Antibody Fv design against a cellobiose-specific IIB component

The target was the bacterial PTS system cellobiose-specific IIB component.

Target sequence: MKILLACAGGMSTGMLVTKMKEVAKSQNLVAEIEAYGISELEEHVAGADVILLGPQMGFQKAEVAQKYPAIPIEVIDMFDYGMMNGEKVLQLALSKIQK

Starting Fv, numbered sequentially along each chain: VH: QVQLVQSGAEVKKPGASVKVSCKASGYTITDYYIHWVRQAPGQGLEWVGWIDFKNGKAFYAQKFRGRVTMTRDTSISTAYMELSRLRSDDTAVYYCARPLTEDDGGIFGYWGRGTLVTVSS VL: QAVLTQPPSVSGAPGQRVTISCTGSSSDMGADGFVHWYQQLPGTAPKLLIYGNNKRPSGVPDRFSGSKSGTSASLAITGLQAEDEADYYCQSYTDSGLDQVFGGGTQLTVL

Computed backbone of the complex, before any changes:
Amino acid sequence: MKILLACAGGMSTGMLVTKMKEVAKSQNLVAEIEAYGISELEEHVAGADVILLGPQMGFQKAEVAQKYPAIPIEVIDMFDYGMMNGEKVLQLALSKIQK
Amino acid sequence: QVQLVQSGAEVKKPGASVKVSCKASGYTITDYYIHWVRQAPGQGLEWVGWIDFKNGKAFYAQKFRGRVTMTRDTSISTAYMELSRLRSDDTAVYYCARPLTEDDGGIFGYWGRGTLVTVSS
Amino acid sequence: QAVLTQPPSVSGAPGQRVTISCTGSSSDMGADGFVHWYQQLPGTAPKLLIYGNNKRPSGVPDRFSGSKSGTSASLAITGLQAEDEADYYCQSYTDSGLDQVFGGGTQLTVL
Repeated sequence: MKILLACAGGMSTGMLVTKMKEVAKSQNLVAEIEAYGISELEEHVAGADVILLGPQMGFQKAEVAQKYPAIPIEVIDMFDYGMMNGEKVLQLALSKIQK
Repeated sequence: QVQLVQSGAEVKKPGASVKVSCKASGYTITDYYIHWVRQAPGQGLEWVGWIDFKNGKAFYAQKFRGRVTMTRDTSISTAYMELSRLRSDDTAVYYCARPLTEDDGGIFGYWGRGTLVTVSS
Repeated sequence: QAVLTQPPSVSGAPGQRVTISCTGSSSDMGADGFVHWYQQLPGTAPKLLIYGNNKRPSGVPDRFSGSKSGTSASLAITGLQAEDEADYYCQSYTDSGLDQVFGGGTQLTVL
């Protein structure tokens, strides 16, 4: 499965992705987890199963959903993002991939 | 119409506490954060913290951590900010603000008129 | 301490164009980060003027515009009017997204 994070970037985003990968490995999940800025997203969206938006980008949720109507879009909770809760963010992604 | 109605001006002595209220109306209040921002006389805006109206979780700027408590009462659509161990440099107008959309969290689209808190001996 | 730097004051004559800068560090305003702008008229609460670097809320005249490149953002006001005399604040957030950060403010004087 392919999980994309659209975030403002920086150390917190990289650490969050690292923590999500650690949880996925511990659960034996085969997942590609990557983070990009919103301007780079179009180049990486192919094959994505879900897009998670950083909370700073929440105002763009409707616009992103219109641009990629086949891909589930969700905004990461401010606490989960800021505290780098990889387990909760991965759970959010999985909940949107499962029908 | 979104409205944020704040409590009236307060005069306090150093060492006291103050509790400012912000009554929200015109929207589904549990869908939004409330931020608190202060402005000392002749100075700029300073962010104090936010509270999630849905679950009561709050996050405070480091400068205020240990002195500020943010709460809410969903039954009367009101957020509160309490600042303790007041000192003269806490004299400011305290604003509550609501995000522009429920998903963004950090764009201050709507503001109360402010509450002046004066701390003087 | 405030980590978004604005000039303390700018001035212009009616009809002119002025710009107000807002510069942050990579930790407070990254290349893909967002900057928001507020106008504060004397004796009033701040009002949202620009959000998401360059978006204008309903009711804000199109002579107000915003842009951002890297860690530097700019508010431009064209066709300057006497009513534009106010304080202007930029705002963003820290890398974690939890802390909100304001610039120090810019006092605009209309000559």

All structures and binding effects here were model predictions, and experiments might show otherwise.

Step 1 combined heavy Y33→M in CDR-H1 and heavy D104→I in CDR-H3. The tyrosine had rested on target M78, the aspartate on target F59. With these replacements, predicted binding ended up far worse, and the starting design stayed. No reliable pose emerged to explain the loss.

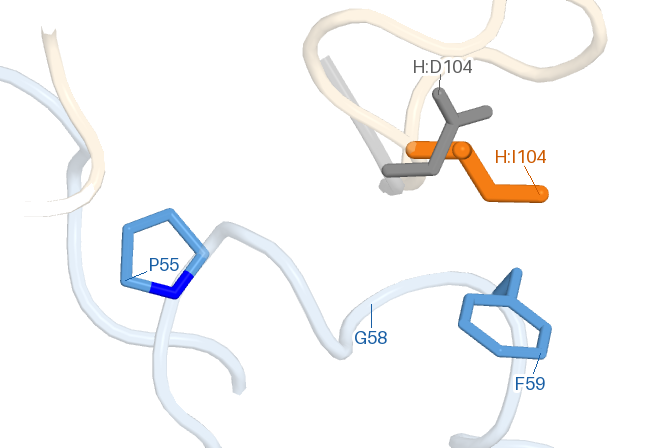
Heavy D104→I near target P55, G58 and F59, with the old side chain gray, the new one orange and target residues blue. Here and below, any dashes link polar atoms that lie close in one sampled model; the text goes by what most predictions agree on, which may be fewer bonds.

Step 2 tried heavy G106→L in CDR-H3, where glycine had made no lasting contact. The prediction was favorable, and this became the best design so far. Leucine lay against target P55, Q56 and M78, probably covering a largely nonpolar patch, although light D95 lost hydrogen bonds to target S12.

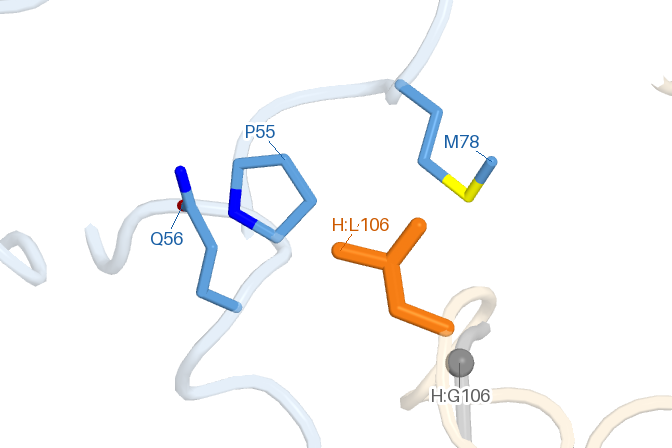
Heavy G106→L beside target P55, Q56 and M78.

Step 3 made light Y93→T and L98→V in CDR-L3. Tyrosine had touched target Q56, and leucine target P55, M78 and Y81. Modelled binding, given this pair, rose, and both were kept. Threonine only grazed Q56, valine met target M78 and G82, and heavy D103 reached target K61. Smaller side chains may have fitted better around heavy L106, though neither was tested alone.

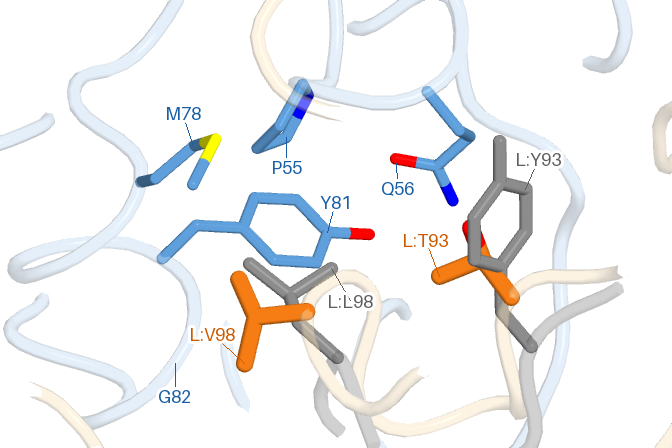
Light Y93→T and L98→V with target P55, Q56, M78, Y81 and G82.

Step 4 paired heavy T101→S and G105→P in CDR-H3. Threonine had lacked stable contact, while glycine had brushed target M78. Through these changes, predicted affinity fell sharply, and both were discarded. Serine stayed clear of the target and proline met target P55 and M78, so the new contacts did not explain the fall.

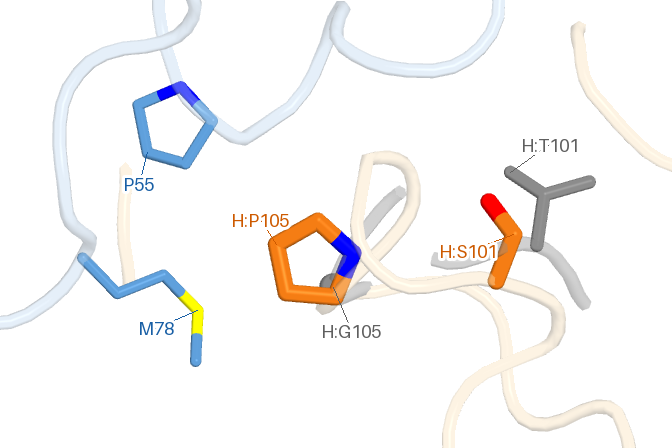
Heavy T101→S and G105→P with target P55 and M78.

Step 5 coupled heavy G105→P, at the glycine near target M78, with heavy I34→M, at a noncontacting CDR-H1 position. Under this pair, computed binding was far worse, and neither was retained. The pose shifted and neither new residue held a contact. The proline shared with step 4 was the likelier cause.

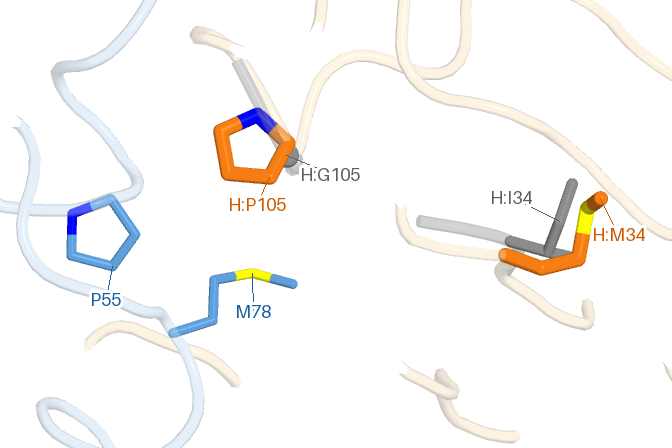
Heavy I34→M and G105→P with target P55 and M78.

Step 6 made light D32→N and F34→Y in CDR-L1. Aspartate had touched target A8 and G37 near the like-charged E40, and phenylalanine target M57, F59 and Q60. The binder ended up with worse predicted binding, so the step 3 design stayed. Asparagine removed the charge conflict but lost G37, while tyrosine hydrogen-bonded to Q60. Lost packing may have outweighed those polar gains.

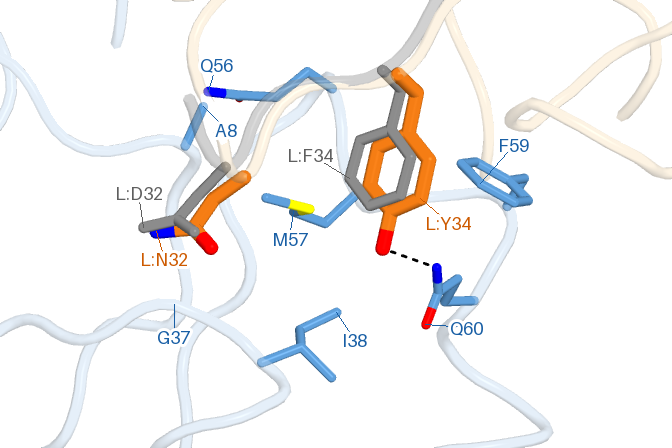
Light D32→N and F34→Y with target A8, G37, M57, F59 and Q60.

Step 7 repeated light F34→Y, on target M57, F59 and Q60, alongside light G97→Y in CDR-L3, where glycine had skimmed target P55, Q56 and Y81. The computed effect was unfavorable, and both were dropped. Light Y97 reached target A8 through G10, with backbone hydrogen bonds, but light Y34 left M57 and light V98 left target M78. Those methionine contacts perhaps mattered more.

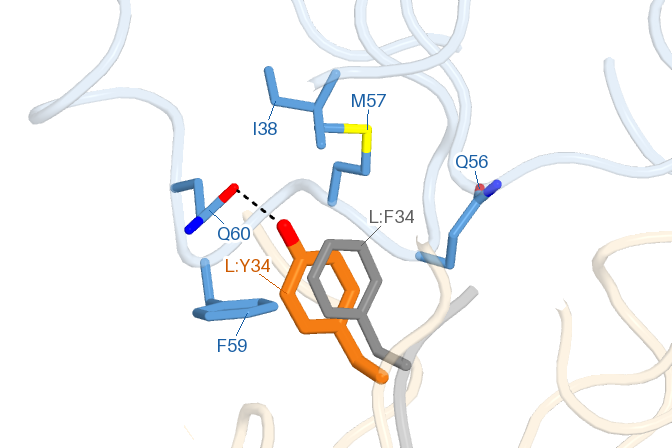
Light F34→Y beside target M57, F59 and Q60.

Step 8 tested heavy G105→P alone, at the glycine bordering target M78. Predicted binding dropped steeply, and glycine stayed. Proline touched target P55 and M78, while heavy D103 lost its salt bridge to target K61. This replacement could thus account for steps 4 and 5, probably because its ring restricted a backbone that needed glycine's freedom.

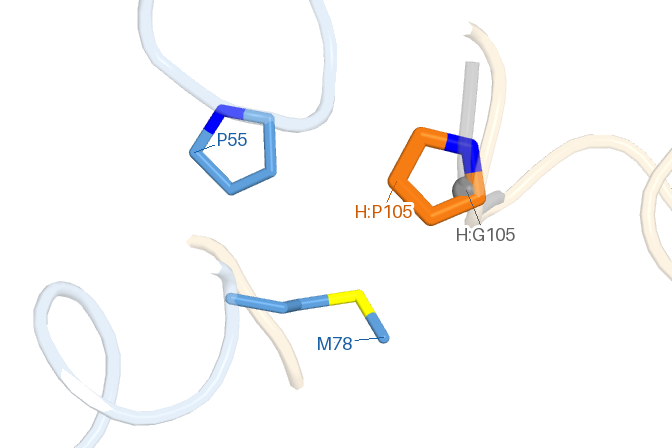
Heavy G105→P beside target P55 and M78.

Step 9 combined heavy L106→R with the reversal light V98→L. Leucine had covered target P55, Q56 and M78, and valine target M78 and G82. With the binder so modified, expected affinity fell greatly, and the pair was rejected. Both positions kept their partners, but the heavy D103 salt bridge to target K61 broke. Arginine's charge plausibly suited this nonpolar patch poorly.

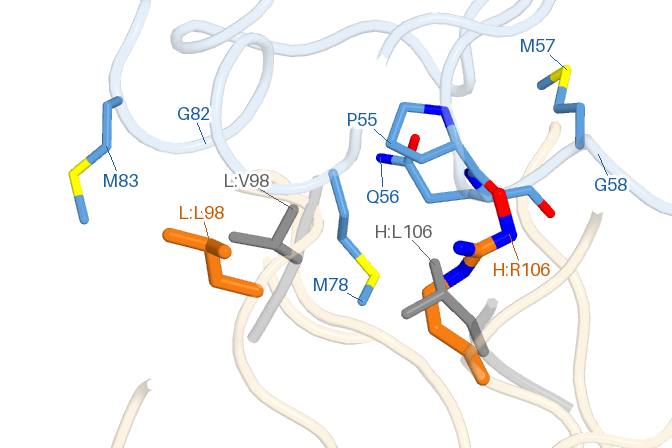
Heavy L106→R and light V98→L with target P55, Q56, M78 and G82.

Step 10 introduced light G33→D in CDR-L1 and light G97→D. The former glycine had grazed target A8, the latter target P55, Q56 and Y81. Under these replacements, modelled binding was far worse, and both glycines stayed. The aspartates made only glancing contacts, and light V98 lost target M78. Carboxylates without positive partners may have been costly near the interface.

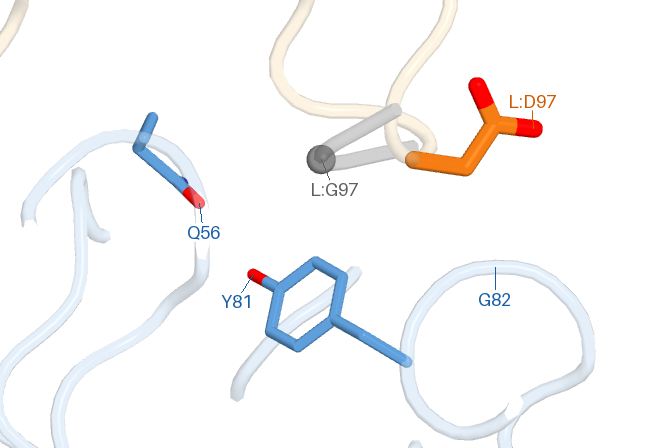
Light G97→D near target Q56, Y81 and G82.

Step 11 made heavy W50→I in CDR-H2 and light F34→S. Tryptophan had covered target M78 and F79, and phenylalanine target M57, F59 and Q60. Predicted binding ended up far worse, and neither change was kept. Isoleucine held only M78 and serine only F59. Neighboring heavy residues closed on F79, apparently without making up for the lost aromatic surfaces.

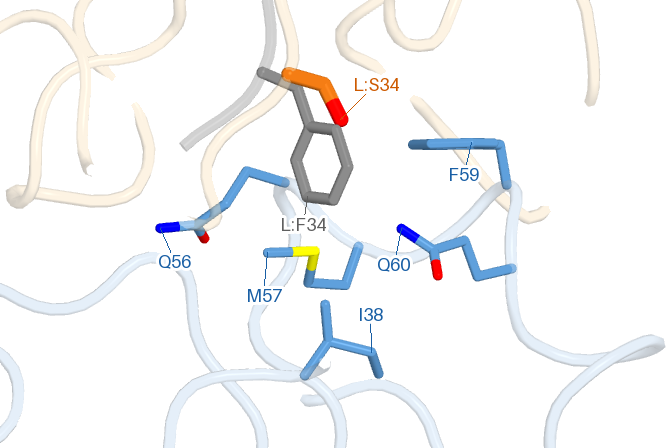
Light F34→S beside target M57, F59 and Q60.

Step 12 tried light S96→R and G97→A in CDR-L3. Serine had lightly touched target S12, Y81 and G82, and glycine target P55, Q56 and Y81. The prediction was unfavorable, and both were set aside. Arginine found no firm partner, alanine met P55 and Y81, and light V98 again lost target M78. Even a methyl group may have displaced this loop.

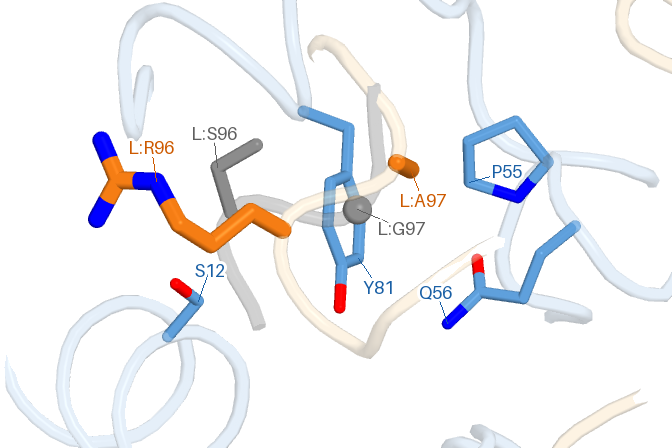
Light S96→R and G97→A with target S12, P55, Q56 and Y81.

Step 13 paired heavy I107→E in CDR-H3 with light G33→Y. Isoleucine had leaned on target F59, and glycine had brushed target A8. Computed binding, given these changes, dropped sharply, leaving the best design so far unchanged. Tyrosine settled on A8, but glutamate scarcely reached F59, and heavy D104 lost it too. A charge probably suited that aromatic ring less than isoleucine had.

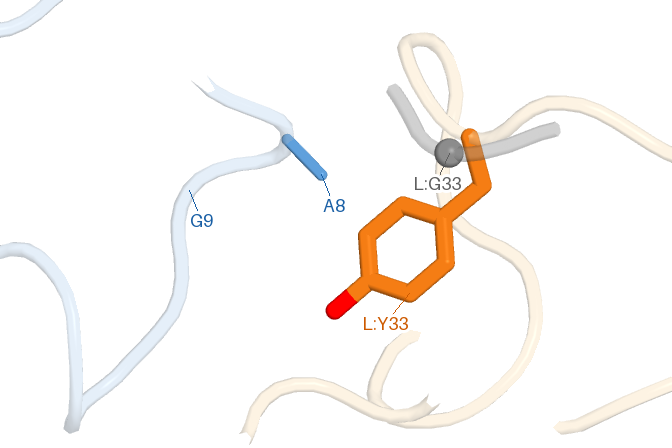
Light G33→Y beside target A8 and G9.

Step 14 made heavy D104→S and, in CDR-L3, light T94→D. Aspartate had lain against target F59, while threonine had held no contact. Through this pair, predicted affinity rose, and both were carried forward. Serine kept target F59, light D94 stayed out of contact, and heavy F59 reached target G82 and M83, although heavy D103 lost its salt bridge. Removing a charge beside the target's ring may have helped, but neither replacement was isolated.

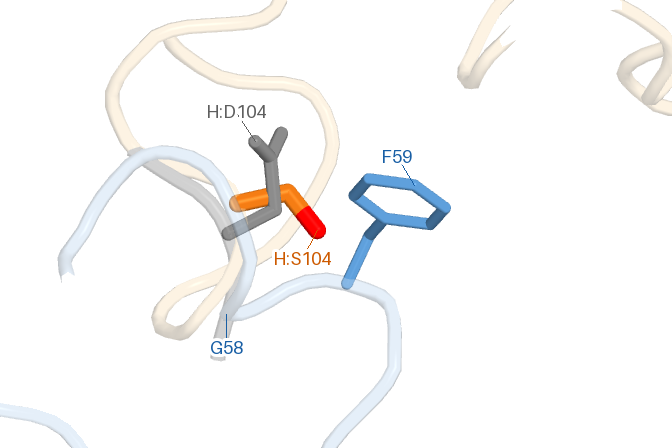
Heavy D104→S beside target G58 and F59.

Step 15 combined light Y51→W in the framework with light G97→K. Tyrosine had touched target F59, and the glycine backbone had hydrogen-bonded to target Q56. Under these replacements, predicted binding was far worse, and both were discarded. Tryptophan kept F59, but lysine found no stable partner, heavy L106 lost target P55, and light K55 lost target F59. Added bulk may have disturbed both patches.

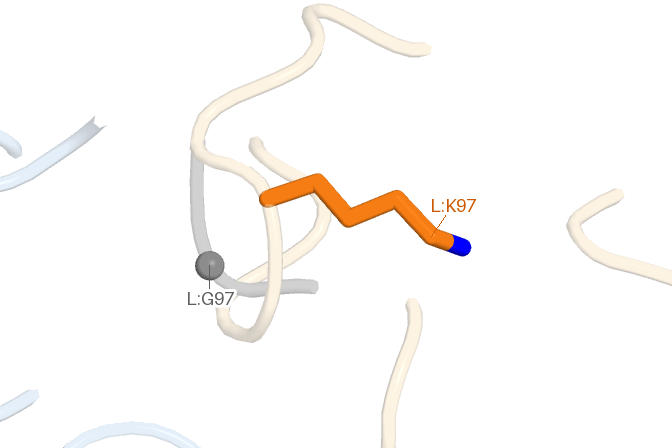
Light G97→K, with the old binder laid onto the new pose and no target residue close enough to draw.

The best design overall came from step 14 and was predicted to bind far better than the start. It carried heavy D104→S and G106→L with light Y93→T, T94→D and L98→V.

Final Fv: VH: QVQLVQSGAEVKKPGASVKVSCKASGYTITDYYIHWVRQAPGQGLEWVGWIDFKNGKAFYAQKFRGRVTMTRDTSISTAYMELSRLRSDDTAVYYCARPLTEDSGLIFGYWGRGTLVTVSS VL: QAVLTQPPSVSGAPGQRVTISCTGSSSDMGADGFVHWYQQLPGTAPKLLIYGNNKRPSGVPDRFSGSKSGTSASLAITGLQAEDEADYYCQSTDDSGVDQVFGGGTQLTVL

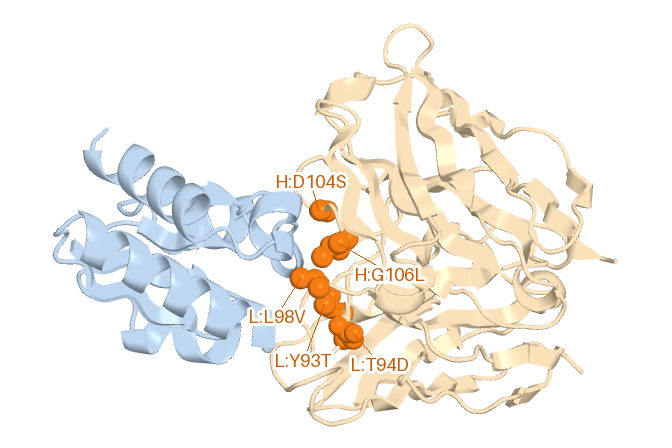
The final complex, with the target pale blue, the binder pale orange and side chains changed from the start as orange spheres.

The predictions favored nonpolar cover over two target patches. Around target F59, this meant aromatic light F34 and Y51, aliphatic heavy I107 and small, neutral heavy S104, with light K55 forming a salt bridge to target E63. Across target P55, M78 and F79, it meant aliphatic heavy L106 and aromatic heavy Y33 and W50. Compact light T93 and V98 were favored together, in a loop whose backbone hydrogen-bonded to target M11, S12 and Q56.

The clearest thing to avoid was proline at heavy G105. On the weaker evidence of paired replacements, the predictions also favored keeping light G33, F34 and G97, and avoiding charge at heavy L106 and I107. Extra contacts alone did not ensure better predicted binding.